# Minibinder variants against a putative alpha/beta hydrolase

The target is a putative hydrolase or acyltransferase of the alpha/beta superfamily, from Gammaproteobacteria.

Target sequence: MSALIFSLPAMSLAGWQQGPASARVTLCLHGWLDNADSFLPLSVFLPELNLVAIDLPGHGKSQHRSLDAHYHFLDWIYDVATLIKTQGWQQVDVIGHSMGGMIGSVLAAVMPQMVHKLVLIDSIGLVTGEASNTAQQVRTAINHRWQSPHKQKPVYTDLQSAAVARQNQSDFDINCALVLAKRGTEACTGGLTWSADMRLRESSAYRLVQSQAKELLKDIQCPVLAVLAKDGLDMMQKARQEYQHCYPKLELIELQGGHHCHMMQPKTTADAIRQFLLS

Starting binder: SDEALIDEDGESDRDVVKEGSRDFAKGENTEFQKETLKEALDAKGKNPQRFRFAARFLFFLLTV

Folding the sequences together gives this model.
């Protein structure tokens, strides 16, 4: 496994690569406020794949956006497409967890030539807003942008304390929390703090509405495997019912475990992914 | 205060359940937000870790 820095035109992204570099890249996209090490447990069971896991802008060891920029969902699609283009990978497989699965779905819809197959881990549909809420959505975004410069990140005395804090907000064990916290924290006065950009917590002024999300999903041309967690959030059953028939070539399975089933059940998850990607 | 944007690990509480409940009363939530809010409220006082997990996911849905 090799730590990497990818130079994009406007910023650098951190990540790692594992496996045969001559094989098709399998690009791994993590969820909101997570990092590339979300895919470390899987990597143990996928030695035959060329895995490239990245930290998205604002996350992990990747650069934060410029001082006058803010985080919007669709801008991550631009960053990922730009990464694929600048690296000359031509066509990749994608494994996306949660928000990373949503990013992968939009990428596959708008850049069908870039995506060979798509795997979604506990992710179906897209994040959306309500059209009737548009004025409040923009007002909330403005208020958050005014507040963010005045916020302070928590400081932990050690890695264990940071991991416990993350575990308390998650449906996984302390070992998963330690994996994410080890990459997701950095040294500061007094100990460790989260490296993630505080601006990631600002509400976006720009969201798709459900009708736009459904039209985008219909444009996905590649085969899709959705791996849904049986013990995740109950809303996922509603999301499945709402969106599963929007995907032209969807295969759907359910696995035991919570929202991070790929970290808690890495072998079972890897076996399903391998079968799908190499078929 | 409007200065509270960080999660329960920070210096102030951002209560996304309270935020989601206000939006719900105004009919301004998506179905994902409504279902996640319901799950958080159902866990509150019964399963603290499940409550915080559902609240963190609602935070994602209200933010991204």
């Amino acid at each position: 496994m090799s730590a990497l820095i990818f130079s994009l035109p406007a910023m650098s992204l951190a990540g790692w690569q594992q496996g045969p570099a001559s094989a098709r890249v399998t690009l791994c996209l993590h969820g909101w406020l997570d990092n590339a090490d979300s895919f470390l447990p899987l990597s143990v069971f996928l030695p035959e794949l060329n895995l490239v896991a990245i930290d998205l802008p604002g996350h992990g060891k990747s650069q934060h956006r410029s001082l006058d920029a803010h985080y919007h969902f669709l801008d991550w699609i631009y960053d990922v497409a730009t990464l694929i283009k600048t690296q000359g990978w031509q066509q990749v497989d994608v494994i996306g967890h949660s928000m990373g699965g949503m990013i992968g779905s939009v990428l596959a819809a708008v850049m069908p030539q870039m995506v060979h197959k798509l795997v979604l881990i506990d992710s179906i549909g897209l994040v959306t807003g309500e059209a009737s809420n548009t004025a409040q959505q923009v007002r909330t975004a403005i208020n958050h942008r005014w507040q963010s410069p005045h916020k302070q990140k928590p400081v932990y005395t050690d890695l264990q304390s940071a991991a416990v804090a993350r575990q308390n907000q998650s449906d996984f064990d302390i070992n998963c929390a330690l994996v994410l916290a080890k990459r997701g924290t950095e040294a500061c006065t007094g100990g460790l703090t989260w490296s993630a950009d505080m601006r990631l917590r600002e509400s976006s002024a720009y969201r798709l509405v459900q009708s736009q999300a459904k039209e985008l999903l219909k444009d996905i041309q590649c085969p899709v495997l959705a791996v849904l967690a049986k013990d995740g959030l109950d809303m996922m059953q509603k999301a499945r019912q709402e969106y599963q028939h929007c995907y032209p070539k969807l295969e759907l399975i359910e696995l035991q475990g919570g929202h991070h089933c790929h970290m808690m059940q890495p072998k079972t998850t890897a076996d399903a992914i391998r079968q799908f990607l190499l078929s | 205060s409007d200065e509270a944007l960080i999660d329960e690990d920070g210096e102030s509480d951002r209560d996304v359940v309270k935020e989601g409940s206000r939006d719900f009363a105004k009919g301004e939530n998506t179905e994902f937000q409504k279902e996640t809010l319901k799950e958080a409220l159902d866990a509150k006082g019964k399963n603290p870790q499940r409550f915080r997990f559902a609240a963190r996911f609602l935070f994602f849905l209200l933010t991204v």

Every structure here, and every gain, loss or tie in binding, is computed rather than measured.

## 1. D13S and D23K

Binder residues D13 and D23, in helix 1, make no lasting contact with the target. Does the D13S/D23K design lose affinity?

No, it is predicted to gain affinity, and it becomes the parent for further mutations. S13 grazes target Q169, while K23 makes no stable contact. These contacts do not explain the gain.

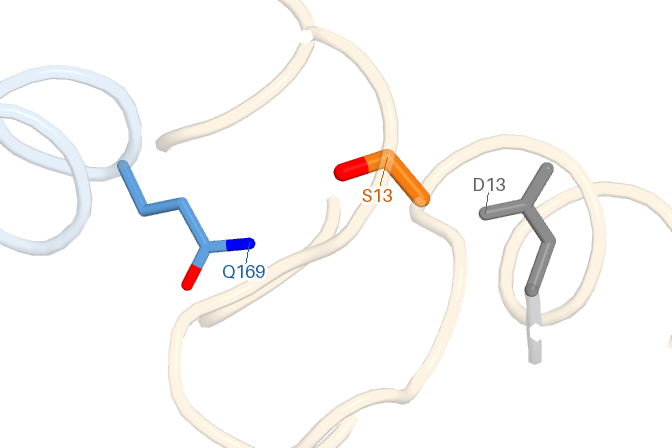
D13S beside target Q169, with the old binder overlaid on the new pose: old side chain gray, new orange, target blue. The close-ups each come from a single predicted structure, whose polar contacts are dashed; some don't hold up in repeat predictions, and the text doesn't count them.

## 2. E11I and E35I

Binder loop residue E11 forms a salt bridge with target K151, and E35 in helix 2 rests on target M235 and K238. If the parent acquires E11I and E35I, which way does binding move?

Probably nowhere: predicted binding stays flat, and the parent stands. I11 meets target W32, and I35 adds target D234. New packing may offset the lost salt bridge.

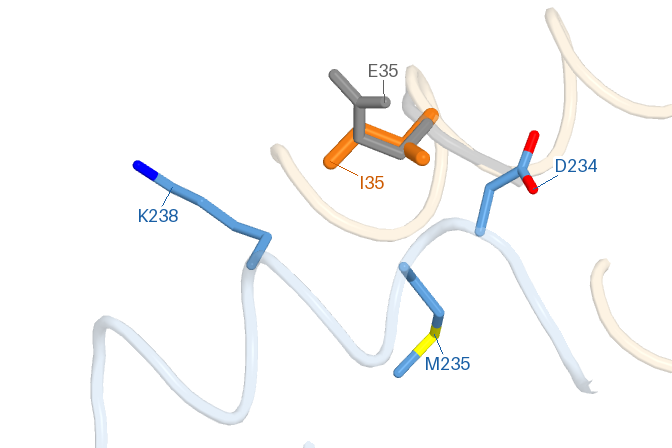
E35I with target D234, M235 and K238.

## 3. D7T, T30H and R56T

In the binder's loops, D7 touches target Q169, and T30 touches target G129 and E130. R56 in helix 3 lies against target R166 and hydrogen-bonds to Q169. Does the D7T/T30H/R56T design outperform the parent?

No, it is predicted to underperform and is dropped. T7 loses contact, H30 shifts to target T128, and T56 keeps target Q169 but leaves R166. Lost packing may outweigh relief from charge repulsion, though no mutation is isolated.

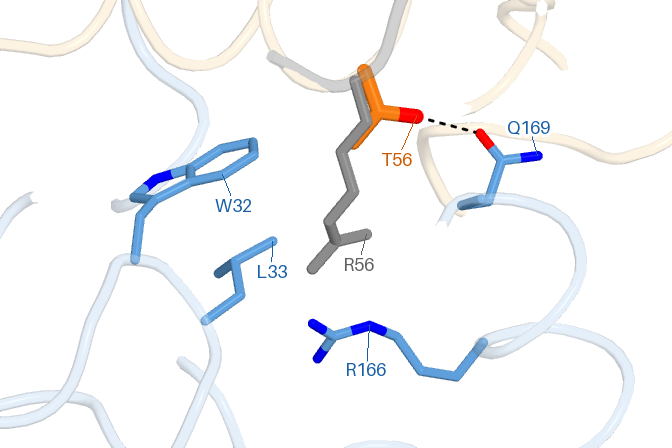
R56T with target W32, L33, R166 and Q169.

## 4. T36L, Q49H and F57N

Binder T36 in helix 2 grazes target M235. In helix 3, Q49 hydrogen-bonds to the target backbone at Q167 and S170, and F57 covers target L233, M235 and H259. What do T36L, Q49H and F57N do to binding?

They greatly weaken predicted binding, so the parent stays. L36 reaches target L233 and M235, but H49 keeps only target S170, and N57 only target L233. A small polar amide probably suits this hydrophobic patch poorly.

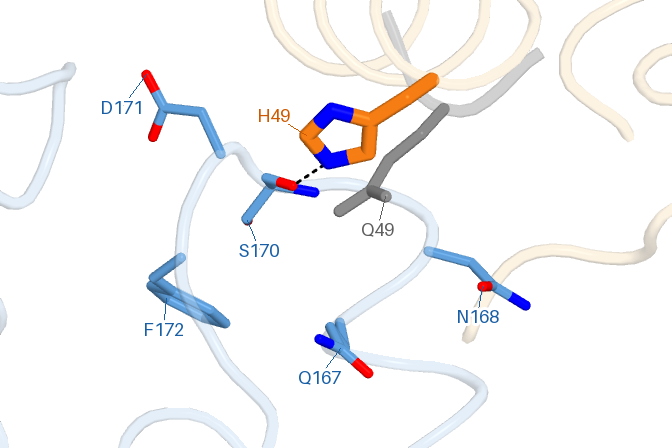
Q49H with target Q167, N168 and S170.

## 5. F53V and F57Y

Binder F53, in helix 3, touches target Q169, S170, D171, L233 and H259, sharing the last two with its neighbor F57. Does the F53V/F57Y design lose affinity?

No, computed affinity is preserved, and the parent is kept. V53 loses target Q169 and H259, while Y57 retains the old ring's contacts and adds target M236. A smaller hydrophobic residue seems tolerable at 53, at least alongside tyrosine at 57.

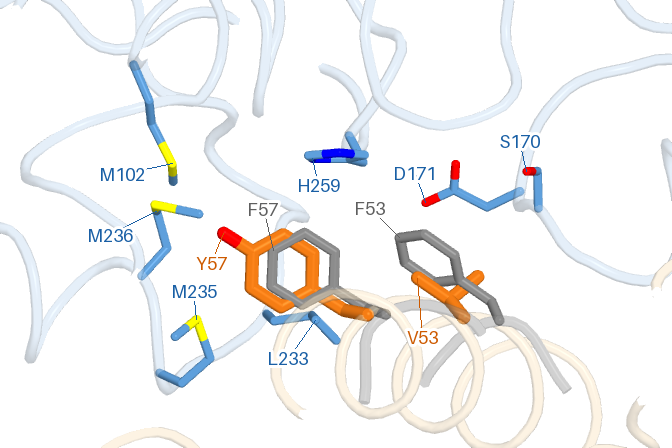
F53V and F57Y with target S170, D171, L233, M235, M236 and H259.

## 6. G10E and F60R

Binder loop residue G10 brushes target P154, and F60 in helix 3 nestles among target W32, M99, M102 and V127. Which way would G10E and F60R move binding?

Downward, according to the prediction, so neither is kept. E10 finds no stable partner. R60 retains target W32 and hydrogen-bonds to S98 but leaves the other three. Placing a charge in this hydrophobic pocket is a likely cost, though losing glycine may also matter.

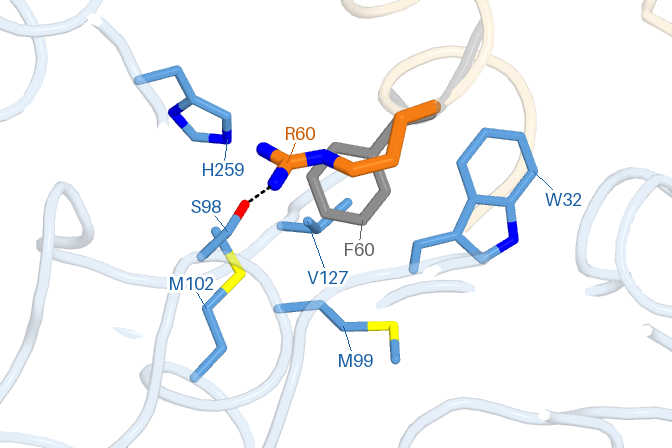
F60R with target W32, S98, M99, M102 and V127.

## 7. D9F, E35I and F59L

Binder loop residue D9 touches target R201, E35 rests on target M235 and K238, and F59 in helix 3 meets target W32 and R201. Is it fair to say that the D9F/E35I/F59L design outperforms the parent?

Yes, it is predicted to bind better and becomes the new parent. F9 spreads across target W32, L33, M198, L200 and R201. I35 adds target D234, L59 keeps the same partners, and binder E11 gains a salt bridge to target R201. Hydrophobic burial of F9 is a plausible reason, but the mutations are not separated.

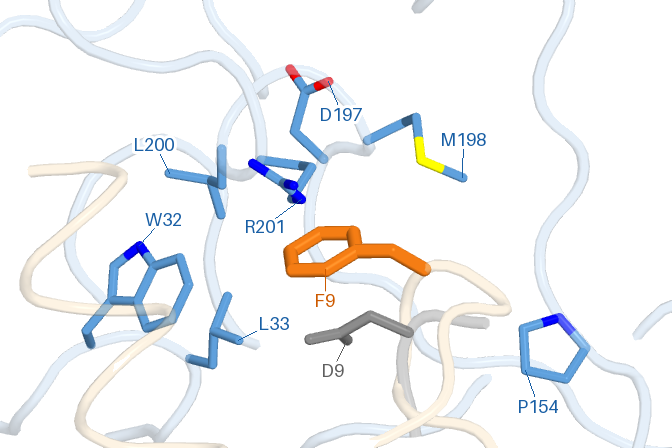
D9F with target W32, L33, M198, L200 and R201.

## 8. F9M, T30R and F57D

Binder F9 covers the patch around target W32, T30 touches target G129, and F57 lies on target L233 and M235. What do F9M, T30R and F57D do to binding?

They sharply weaken modelled binding and are discarded. M9 and R30 hold no lasting contacts, and D57 keeps only target L233. Removing rings from two hydrophobic patches, and putting a charge on one, probably accounts for much of the loss.

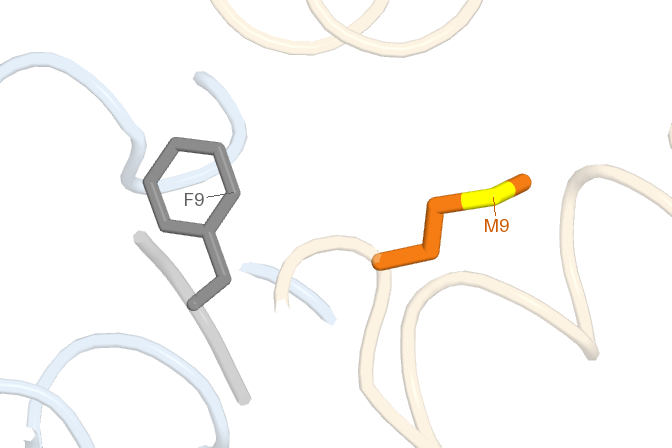
F9M, with the old binder overlaid on the new pose and no target residue near enough to draw.

## 9. L5I and E11I

Binder loop residue L5 skims target N168 and Q169, while E11 forms salt bridges with target K151 and R201. Does the L5I/E11I design lose affinity?

No, predicted affinity holds, and the parent remains. I5 rests on target N168 and I11 on target R201. The salt bridges appear dispensable, perhaps because water competes for those charges.

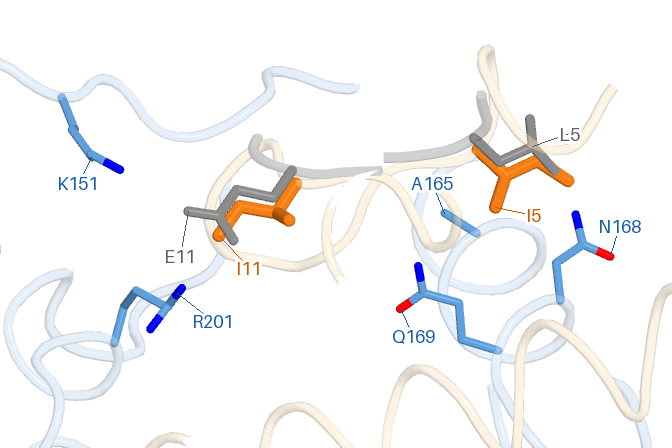
E11I and L5I with target K151, N168, Q169 and R201.

## 10. S13L, R50Y and F53I

Binder S13 grazes target Q169, R50 in helix 3 hydrogen-bonds to the target backbone at D231 and G232, and F53 touches target S170, D171, L233 and H259. If the parent acquires S13L, R50Y and F53I, where does binding go?

It is expected to stay level, leaving the parent in place. L13 settles on target Q169, Y50 trades hydrogen bonds for target L233, and I53 keeps target S170 and D171. Y50 may cover some surface that I53 vacates.

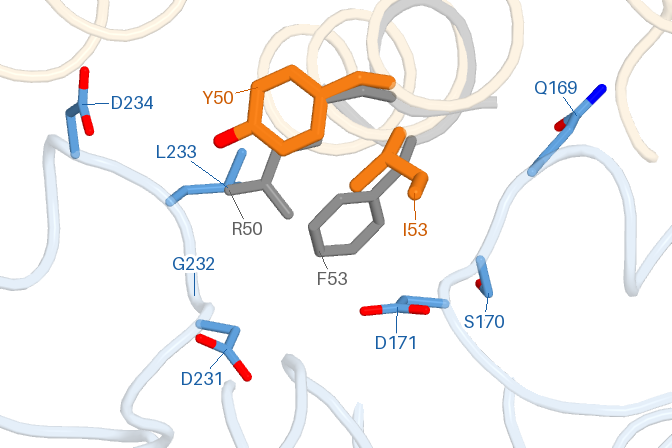
F53I and R50Y with target S170, D171, D231, G232 and L233.

## 11. E11W, S13Q and F53N

Binder E11 pairs with target K151 and R201, S13 skims target Q169, and F53 spans target S170, D171, L233 and H259. Does the E11W/S13Q/F53N design outperform the parent?

No, its computed binding is weaker, and it is set aside. W11 touches target R201, Q13 hydrogen-bonds to the target's N168 backbone, and N53 loses target S170 and H259. Since other designs tolerate changes at 11 and 13, polarity at 53 is the likelier cause.

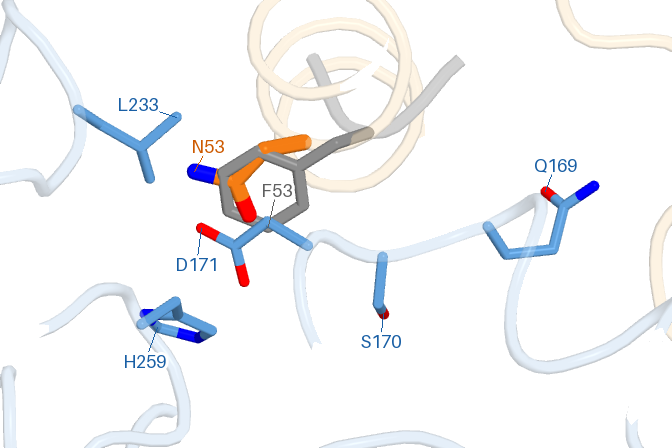
F53N with target S170, D171, L233 and H259.

## 12. E11F and Q49R

Binder E11 pairs with target K151 and R201, and Q49 hydrogen-bonds to the target backbone at Q167, N168 and S170. What do E11F and Q49R do to binding?

Nothing notable is predicted, so the parent stays. F11 lies against both former salt-bridge partners, and R49 bonds to the target backbone at Q167, S170 and F172. One long hydrogen-bond donor apparently substitutes for another.

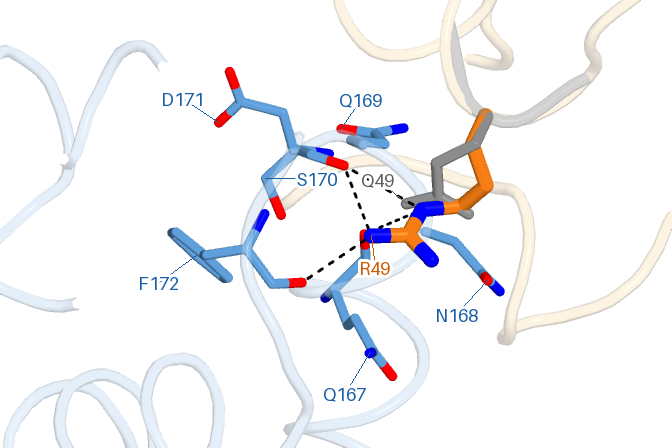
Q49R with target Q167, N168, S170 and F172.

## 13. F32E, F53S and R56D

Binder F32 in helix 2 sits against target M235, K238, A239 and Y243. F53 spans target S170, D171, L233 and H259, and R56 meets target R166 and Q169. Does the F32E/F53S/R56D design lose affinity?

Yes, the predicted loss is large, and the design is dropped. E32 loses stable contact, S53 and D56 only brush the target, and the binder shifts position. Replacing three large side chains with smaller polar or acidic ones probably removes too much packing.

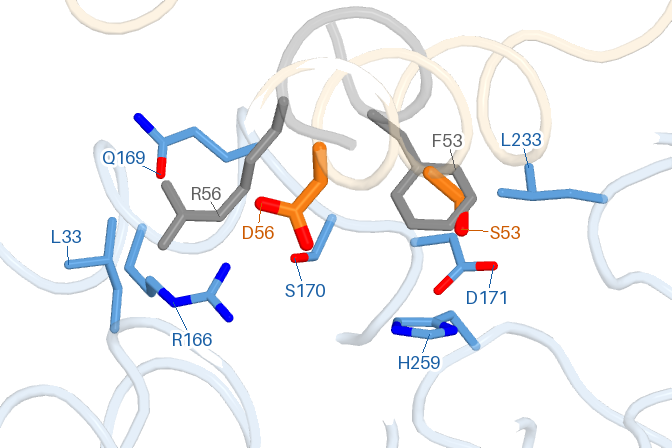
F53S and R56D with target R166, Q169, D171, L233 and H259.

## 14. G10M and F53L

Binder G10 brushes target P154, and F53 touches target S170, D171, L233 and H259. Which way would binding move with G10M and F53L?

Downward in the prediction, so the parent is retained. M10 grazes target R201, L53 loses target H259, and binder F9 loses target W32 and L200. Because valine and isoleucine are tolerated at 53 in other designs, disturbance of the loop by G10M seems plausible, though unproven.

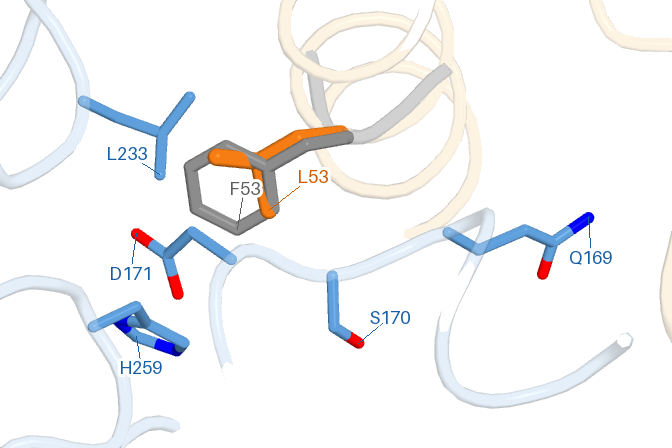
F53L with target S170, D171, L233 and H259.

## 15. I6L and F53M

Binder loop residue I6 rests on target P154, and F53 on target S170, D171, L233 and H259. Does the I6L/F53M design outperform the parent?

No, predicted binding is on par, and neither mutation is kept. L6 skims target Y156, A165 and Q169, while M53 retains target D171 and L233. Methionine may preserve enough hydrophobic contact to replace the ring.

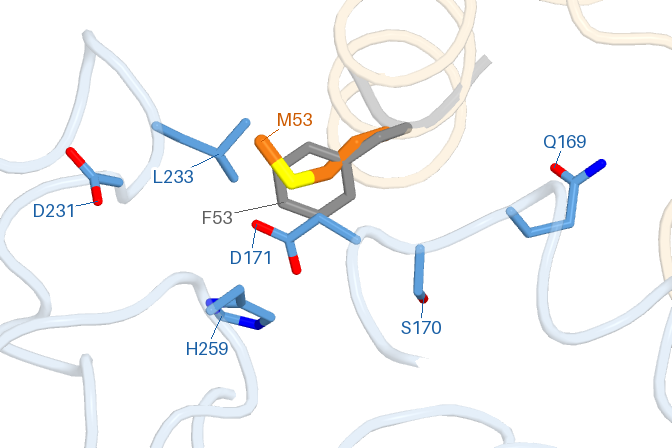
F53M with target S170, D171, L233 and H259.

## What the predictions favor

Design 7 is the best overall. It carries D9F, D13S, D23K, E35I and F59L, and its predicted binding is far better than the starting binder's, with a confidently modelled interface.

Final sequence: SDEALIDEFGESSRDVVKEGSRKFAKGENTEFQKITLKEALDAKGKNPQRFRFAARFLLFLLTV

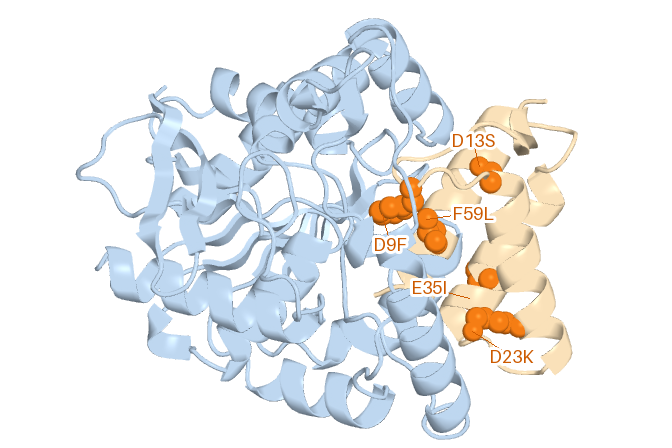
The final complex, with the target pale blue, the binder pale orange and side chains that differ from the start as orange spheres.

The predictions favor large hydrophobic side chains at four binder positions: F9 near target W32 and L200, F32 near target A239 and Y243, F57 (or tyrosine) on target L233 and M235, and F60 among target W32, M99, M102 and V127. Binder position 53 also favors a hydrophobic residue: designs with valine, isoleucine or methionine match their parents, although the one with leucine falls behind.

Around these anchors, the favored design hydrogen-bonds to the target through Q49, R50, R52 and R56, and through its C-terminal backbone to target S203, S204 and R207. Binder position 49 accepts arginine, 50 accepts tyrosine, and 11 does not appear to need its charge.

The predictions disfavor designs that put charged or small polar residues at 32, 53, 57 or 60, shorten R56, or replace F9 or G10. Every design changes several residues at once, so each of these preferences remains an inference.